The target is a cupin type-2 domain-containing protein from Prochlorococcus.

Target sequence: MLQKIFSLIAFMAFSLMSYAPSAIAVEDKPPVDVQELFTSTKPIYGESFTYPEGKGEMRLYKVDVQPGGIVPLHFHEAPLTSYIEEGQLTLKTKKGKSTTFREGDSFVLSADTPPHTMANNGKVPAVMWVTVAAAEGVPTLTNVEG

Starting binder: DFADDFFSSSEQARAIFDRLSPEEQEQALEAIREAIRRNPGGPLVFYFKLDDSGTISLYANGKLIFEREA

Backbone model:
């Protein structure tokens, strides 16, 4: 009688150890997962954009901006798409329009966007990815000197 | 003016800059202009740091371009 009780307890304990992996934690992901993050024909504070003429040059930047960091007043000739991976960045035009982009946000800047600054007015580092659809000899940005 | 445009979107950076004397402010602004001239057309991030000793440092893309010790 006592040996049957010990054997049953050992069997139940072993079965419960095998039960430890939660099925919830092992949900399969699809073999392909495509998510459209962003599409737009309209740049920030603008109506439209075109691609520059000439030999194409695609550019990709990772821009890290510490709290209080500043990208000085500038404008673009070539269109670009930005994606905020972390933190926040505030775009401010010379006329005082202001937009804050946060984690997960995407946007377009172009020649139609007025001259602007970018700054991290948050408390954590900002990380932005920028793809520029440029042409050879067209700069990513032009700084506005006072 | 250039300083007003530069600091328009960062009260933190403006507050640090305002701790500088007028001569030190002009030196910092000239360092900013020189950094812009050396990187014409690429992304350029400026960062003012005030440490616990009272030293003010200015970085362009992580490179120290101006410093005023306490």

Every structure and outcome here comes from computer prediction, and none has been measured.

## Positions 10 and 13

Suppose we swap in S10A+A13K. Is that a predicted upgrade for binding? No, a downgrade. Binder Ser10, in a loop, hydrogen-bonds to the backbone of target Gly68, which alanine's side chain cannot do. In helix 2, Lys13 lies against target Gly68, whereas Ala13 touched Ile70. Either change could be responsible, and the starting design remains the incumbent, our best so far.

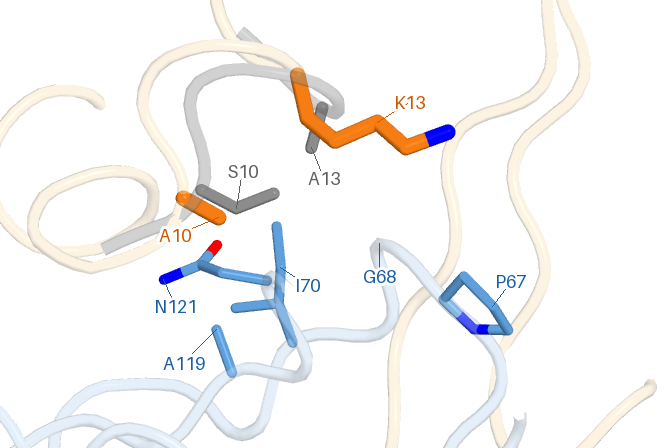
S10A+A13K near target Gly68 and Ile70, with old side chains gray, new ones orange and target residues blue. Here and below, any dashes link polar atoms that lie close in one sampled model; the text follows the consensus of the predictions, so the two can differ.

## Isoleucine at 10

Is the S10I mutant predicted to bind more strongly than the incumbent, or more weakly? More weakly. Isoleucine reaches target Gly68, Ile70, Ala119 and Asn121, but gives up serine's hydrogen bond. Binder Phe7, Ser9 and Gln12 also lose contacts, so the larger side chain may unsettle its neighbors.

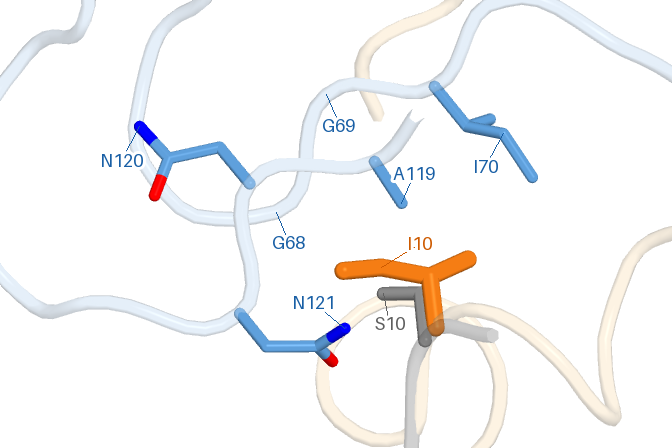
S10I beside target Gly68, Ile70, Ala119 and Asn121.

## Tyrosine at 44

Would ordering L44Y give us a better predicted binder? No, a much worse one. Both side chains at this loop position only graze target Ile70, Val71 and Pro72, so the contacts explain little. Perhaps the binder's own fold cannot accommodate the ring.

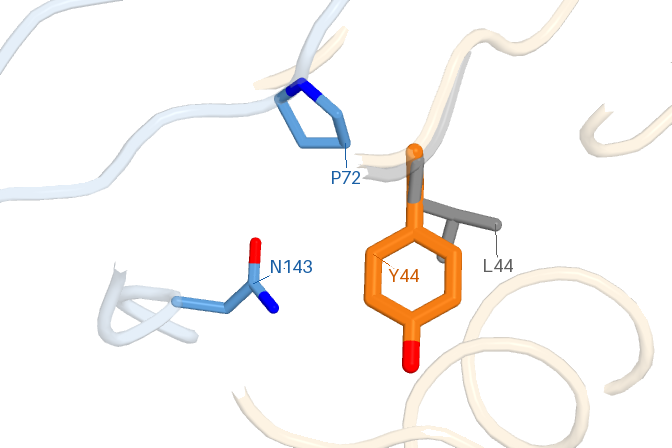
L44Y with target Pro72 and Asn143.

## Positions 6 and 11

If we introduce F6I+E11A, does predicted binding go down? Yes, it drops. In helix 1, Phe6 covers target Ile70 and Pro72, while the shorter isoleucine keeps only Ile70. Ala11 loses glutamate's faint contact with target Asn121. Reduced hydrophobic cover is a plausible cause, though the two changes are not separated.

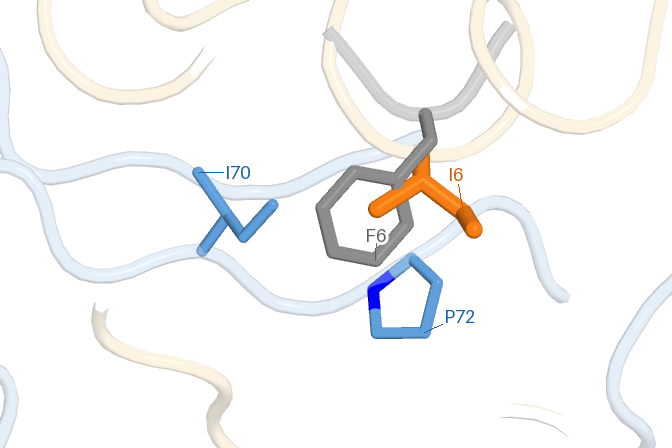
F6I beside target Ile70 and Pro72.

## Positions 43 and 45

Say we swap in P43S+V45A. Should we expect an upgrade? No, a downgrade. In this binder loop, Pro43 rests against target Tyr61 and Thr140, and Val45 against target Val65. Serine and alanine let those contacts go, which suggests that this part of the target needs more nonpolar bulk.

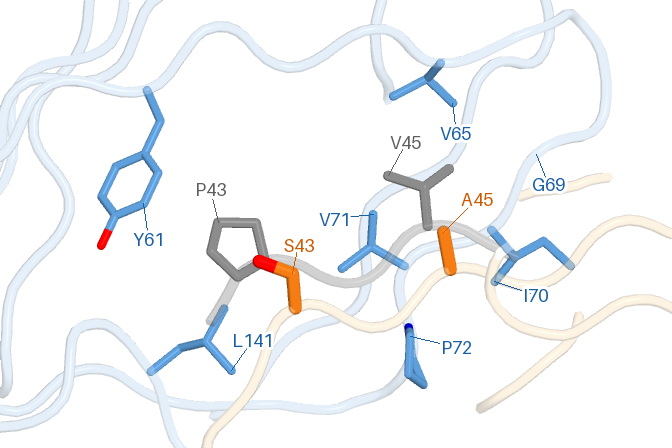
P43S+V45A near target Tyr61, Val65 and Leu141.

## Positions 7 and 45

Which better describes F7V+V45L in the predictions, a stronger binder or a weaker one? A far weaker one. Leu45 keeps target Val65 and adds Gly69 and Ile70, but Val7 no longer reaches Ile70 as phenylalanine did. Binder Ser9 also loses its hydrogen bond to target Thr117. Either the missing ring or crowding by leucine could be at fault.

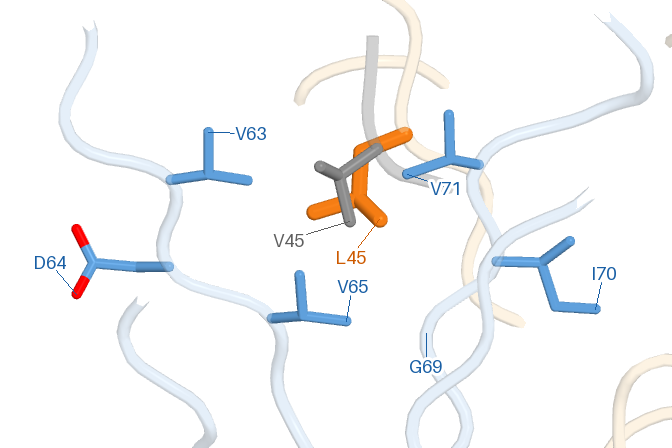
V45L among target Val65, Gly69 and Ile70.

## Isoleucine at 44

Would ordering L44I get us a better binder? No, it is predicted to be equivalent, so the incumbent stays. Like leucine, isoleucine just brushes target Ile70, Val71 and Pro72. Set beside tyrosine, this suggests that the position tolerates a compact aliphatic side chain better than a ring.

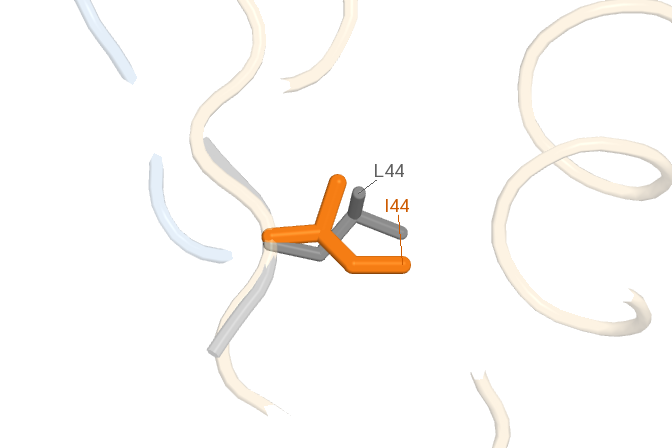
L44I, with no target residue near enough to draw.

## Positions 5 and 46

So if we introduce D5Y+F46A, does modelled binding fall? Yes, steeply. Tyr5 still touches target Leu73 and Lys94, but cannot form aspartate's salt bridge with the lysine. In the binder's first strand, Ala46 keeps the backbone hydrogen bond to target Ile70 but loses the ring that lay on Pro72. A charge pair and a hydrophobic contact go together, and either may matter.

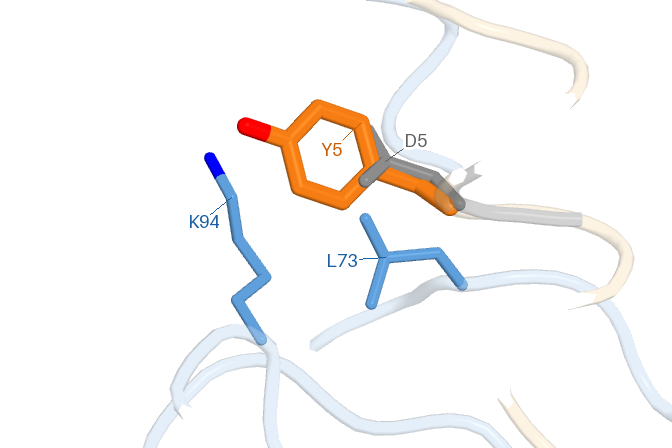
D5Y beside target Leu73 and Lys94.

## Positions 5, 6, 9 and 44

Suppose we try D5T+F6V+S9L+L44I. Is that a computed upgrade? No, a large downgrade. Thr5 loses the salt bridge to target Lys94, and Val6 hardly reaches target Ile70 and Pro72. Leu9 spreads over the target around Thr90, Lys92 and Ala119, but gives up serine's hydrogen bond to Thr117. Ile44 now touches target Pro72. Since L44I alone is neutral, suspicion falls on the other changes.

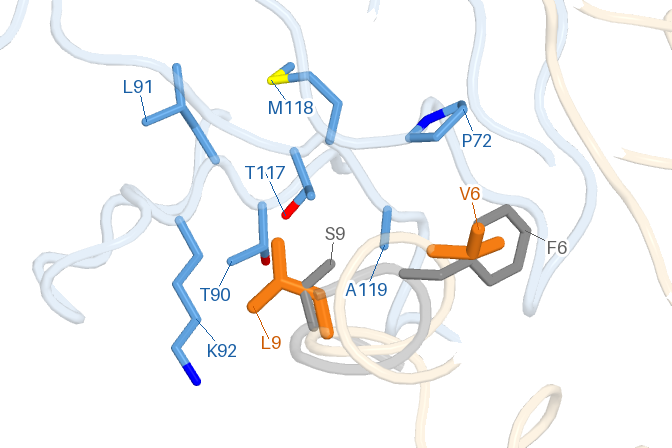
S9L and F6V with target Pro72, Thr90, Lys92, Thr117 and Ala119.

## Serine at 13

Is A13S expected to be stronger or weaker than the incumbent? Neither; it comes out about equal and is not kept. Serine trades alanine's contact with target Ile70 for a hydrogen bond to the Gly68 backbone, apparently an even exchange.

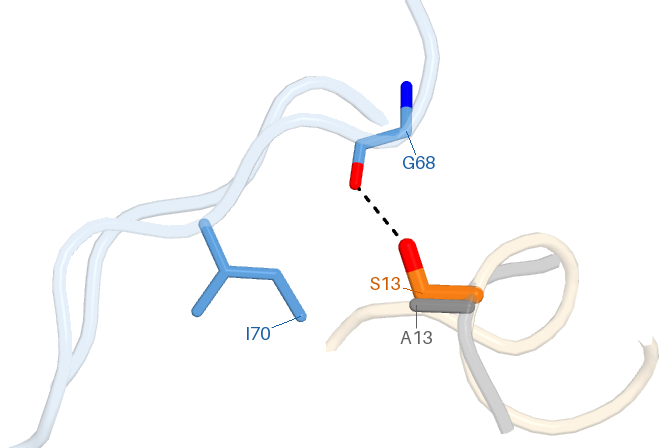
A13S near target Gly68 and Ile70.

## Glycine at 6

Would ordering F6G buy us better predicted binding? No, worse. With no side chain, position 6 only skims target Ile70 and Pro72, and binder Phe2 picks up a contact with Pro72. This single change shows that the position matters, probably because it covers that nonpolar patch, though glycine may also loosen the helix.

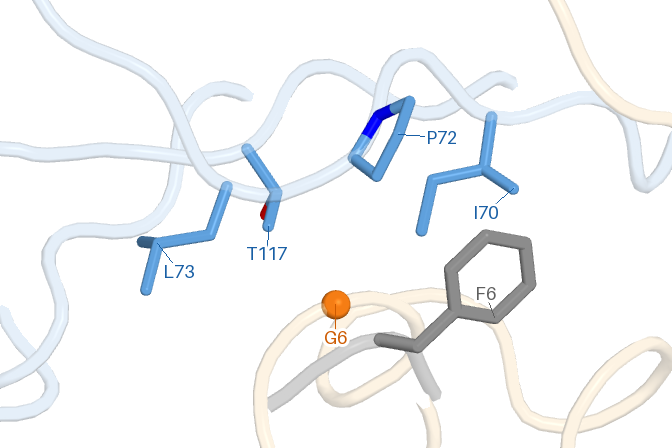
F6G with target Ile70, Pro72, Leu73 and Thr117.

## Glutamate at 42

If we introduce G42E, does predicted binding go down? No, it goes up, and this mutant becomes the incumbent. Glycine only grazes target Leu141, and glutamate does little more, brushing Asn143 too. Binder Pro43 gains contact with Leu141, while Phe7 loses target Ile70. The contacts give no clear explanation, but replacing a flexible glycine may steady the loop.

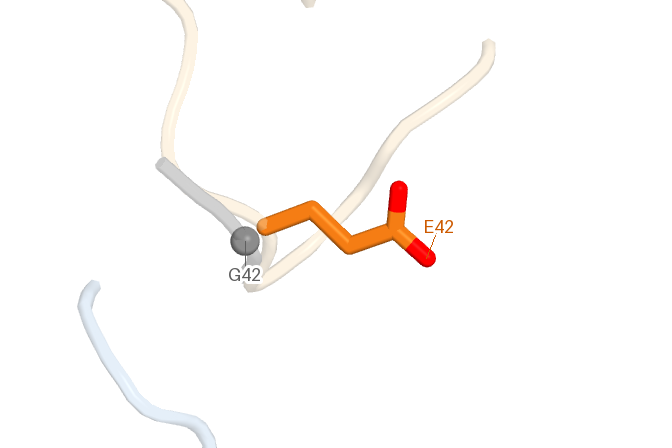
G42E, with no target residue close enough to appear.

## Positions 36 and 43

Suppose we now swap in I36Q+P43I. Is that a predicted upgrade? Yes, and both changes are carried forward. In helix 3, Gln36 keeps isoleucine's contact with target Asn143 and adds a hydrogen bond, amide to amide. Ile43 retains proline's contacts with target Tyr61, Thr140 and Leu141 and also reaches Val63. Each looks well matched to its surroundings, but we cannot divide the credit.

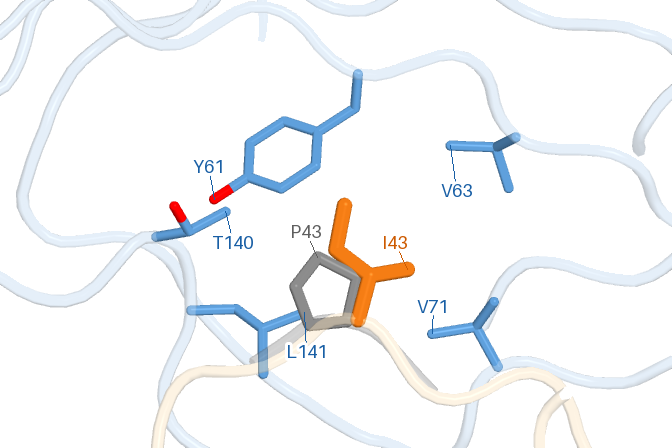
P43I among target Tyr61, Val63, Thr140 and Leu141.

## Positions 6, 10, 12 and 44

Does F6L+S10I+Q12E+L44V model as a stronger binder or a weaker one? A stronger one, and it takes over as the incumbent. Leu6 covers target Ile70 and Pro72 as phenylalanine did. Ile10 extends from target Ile70 to Gly68, Ala119, Asn120 and Asn121. Glu12 drops glutamine's hydrogen bond to the target's Pro67 backbone, and Val44 stays at the fringe.

Why might S10I fit here when it lost alone? By this stage Ser10 no longer bonds to target Gly68, so replacing it may cost less. The accompanying changes could also be responsible for the gain.

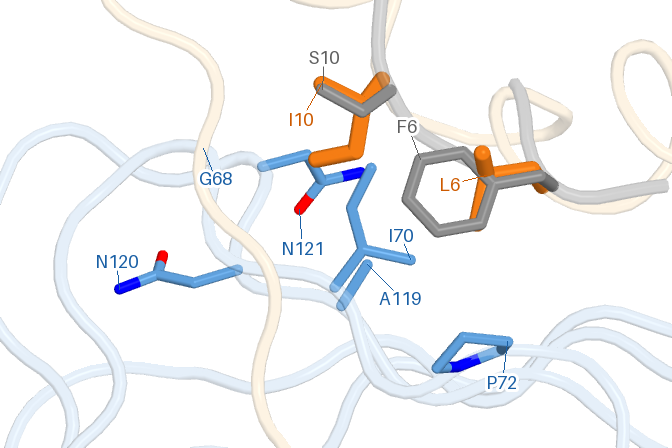
S10I and F6L with target Gly68, Ile70, Pro72, Ala119 and Asn121.

## Positions 2, 10, 13 and 41

Would ordering F2A+I10L+A13N+G41V give us a better predicted binder? No, a far worse one. Ala2 still touches target Gly146, Leu10 loses target Asn120, and Asn13 gains a hydrogen bond to the target's Gly68 backbone. Val41 loses glycine's backbone hydrogen bonds to target Thr140 and Leu141. Those bonds may need a backbone shape that suits glycine, though this mutant cannot isolate the cause.

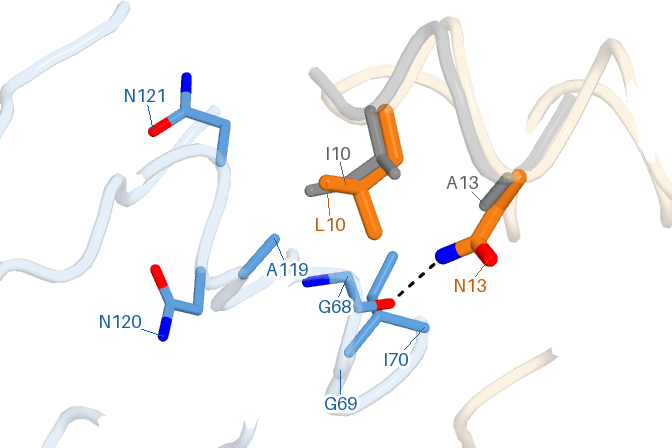
I10L and A13N near target Gly68, Ile70, Asn120 and Asn121.

## Positions 6, 33, 36 and 67

And if we introduce L6F+R33K+Q36M+E67I, does computed binding drop? No, it holds steady, and we keep the incumbent. Phe6 covers the same patch as leucine. Lys33 and Met36 give up hydrogen bonds to target Gly146 and Asn143, but both touch target Glu145, which also forms a salt bridge with binder Arg37. Binder position 67 stays off the interface. Gains and losses may simply cancel.

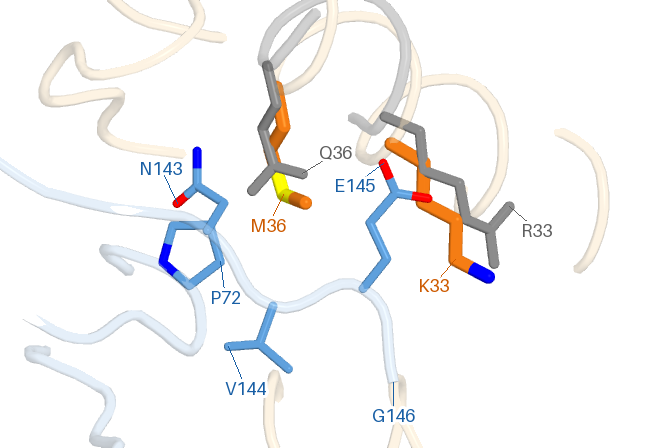
Q36M and R33K near target Pro72, Asn143, Glu145 and Gly146.

## Positions 2, 5, 10 and 47

Say we swap in F2L+D5I+I10L+Y47N. Should we expect an upgrade? No, a severe downgrade. Leu2 keeps target Gly146, but Ile5 forfeits the salt bridge to target Lys94, and Leu10 again misses target Asn120. Asn47 trades tyrosine's contact with target Gly68 for a hydrogen bond to the Pro67 backbone. Every mutant lacking Asp5 fares badly, although each carries other changes too.

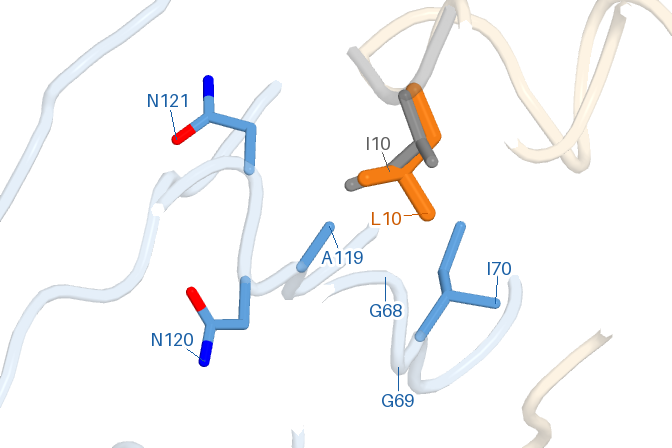
I10L beside target Gly68, Ile70, Ala119 and Asn120.

## Lysine at 9

Is S9K predicted to be the stronger binder or the weaker? The weaker, by a wide margin. Ser9's backbone hydrogen bond to target Asn121 disappears, and the new lysine lies against target Lys92, which binder Ser8 no longer holds. Bulk and repulsion between like charges probably push the loop out of place.

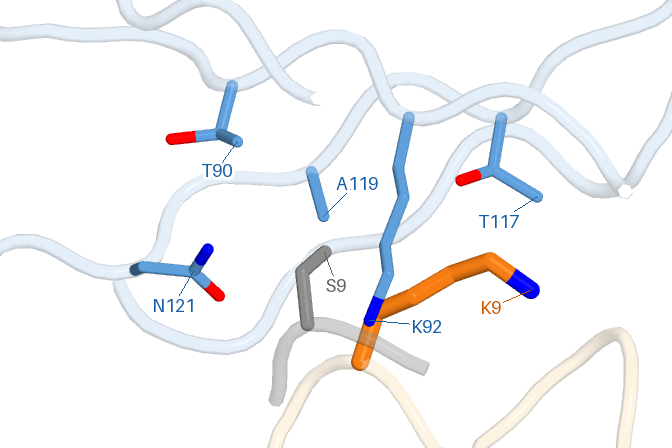
S9K near target Thr90, Lys92 and Asn121.

## Alanine at 9

Would ordering S9A give us a better predicted binder? No, a worse one. Alanine only brushes target Thr117, Ala119 and Asn121, and the backbone bond to Asn121 is lost again. Since even a small, uncharged replacement falls short, serine's hydroxyl may help to position the loop.

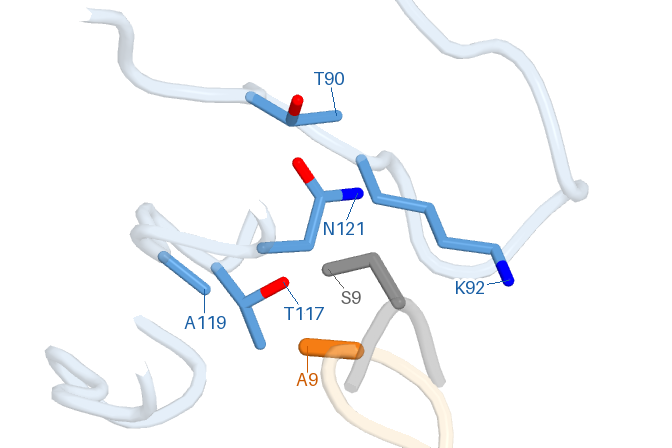
S9A near target Thr117, Ala119 and Asn121.

## What the target wants

The best design carries F6L+S10I+Q12E+I36Q+G42E+P43I+L44V. It has a confidently modelled interface and is predicted to bind far better than the starting design.

Final binder: DFADDLFSSIEEARAIFDRLSPEEQEQALEAIREAQRRNPGEIVVFYFKLDDSGTISLYANGKLIFEREA

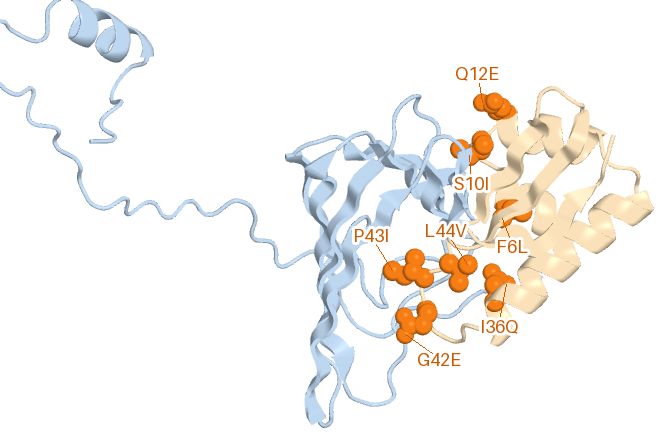
The final complex, with the target pale blue, the binder pale orange and side chains that differ from the start as orange spheres.

The predictions favor hydrophobic cover around target Ile70 and Pro72. That comes from leucine or phenylalanine at binder position 6, along with Phe7 and Phe46, whose backbone also bonds to Ile70. Isoleucine at 10 extends the cover toward target Ala119 and Asn121, though it succeeds only alongside other changes. Binder Ile43 and Val45 supply nonpolar bulk against target Tyr61, Val63 and Val65.

Around these, the favored designs keep binder Ser9 near target Asn121, Asp5 paired with target Lys94, and Gly41 bonded to the backbone of target Thr140 and Leu141. The evidence is direct for Ser9, but comes from combined changes for the other two. Glutamate is favored over glycine at binder position 42, and in the final model it hydrogen-bonds to target Tyr61. Positions 33 and 36 appear more forgiving.

The predictions argue against glycine at binder position 6, tyrosine at 44, and alanine or especially lysine at 9. More tentatively, they disfavor trimming the hydrophobic side chains at 7, 43, 45 and 46, removing the negative charge at 5, or putting leucine at 10.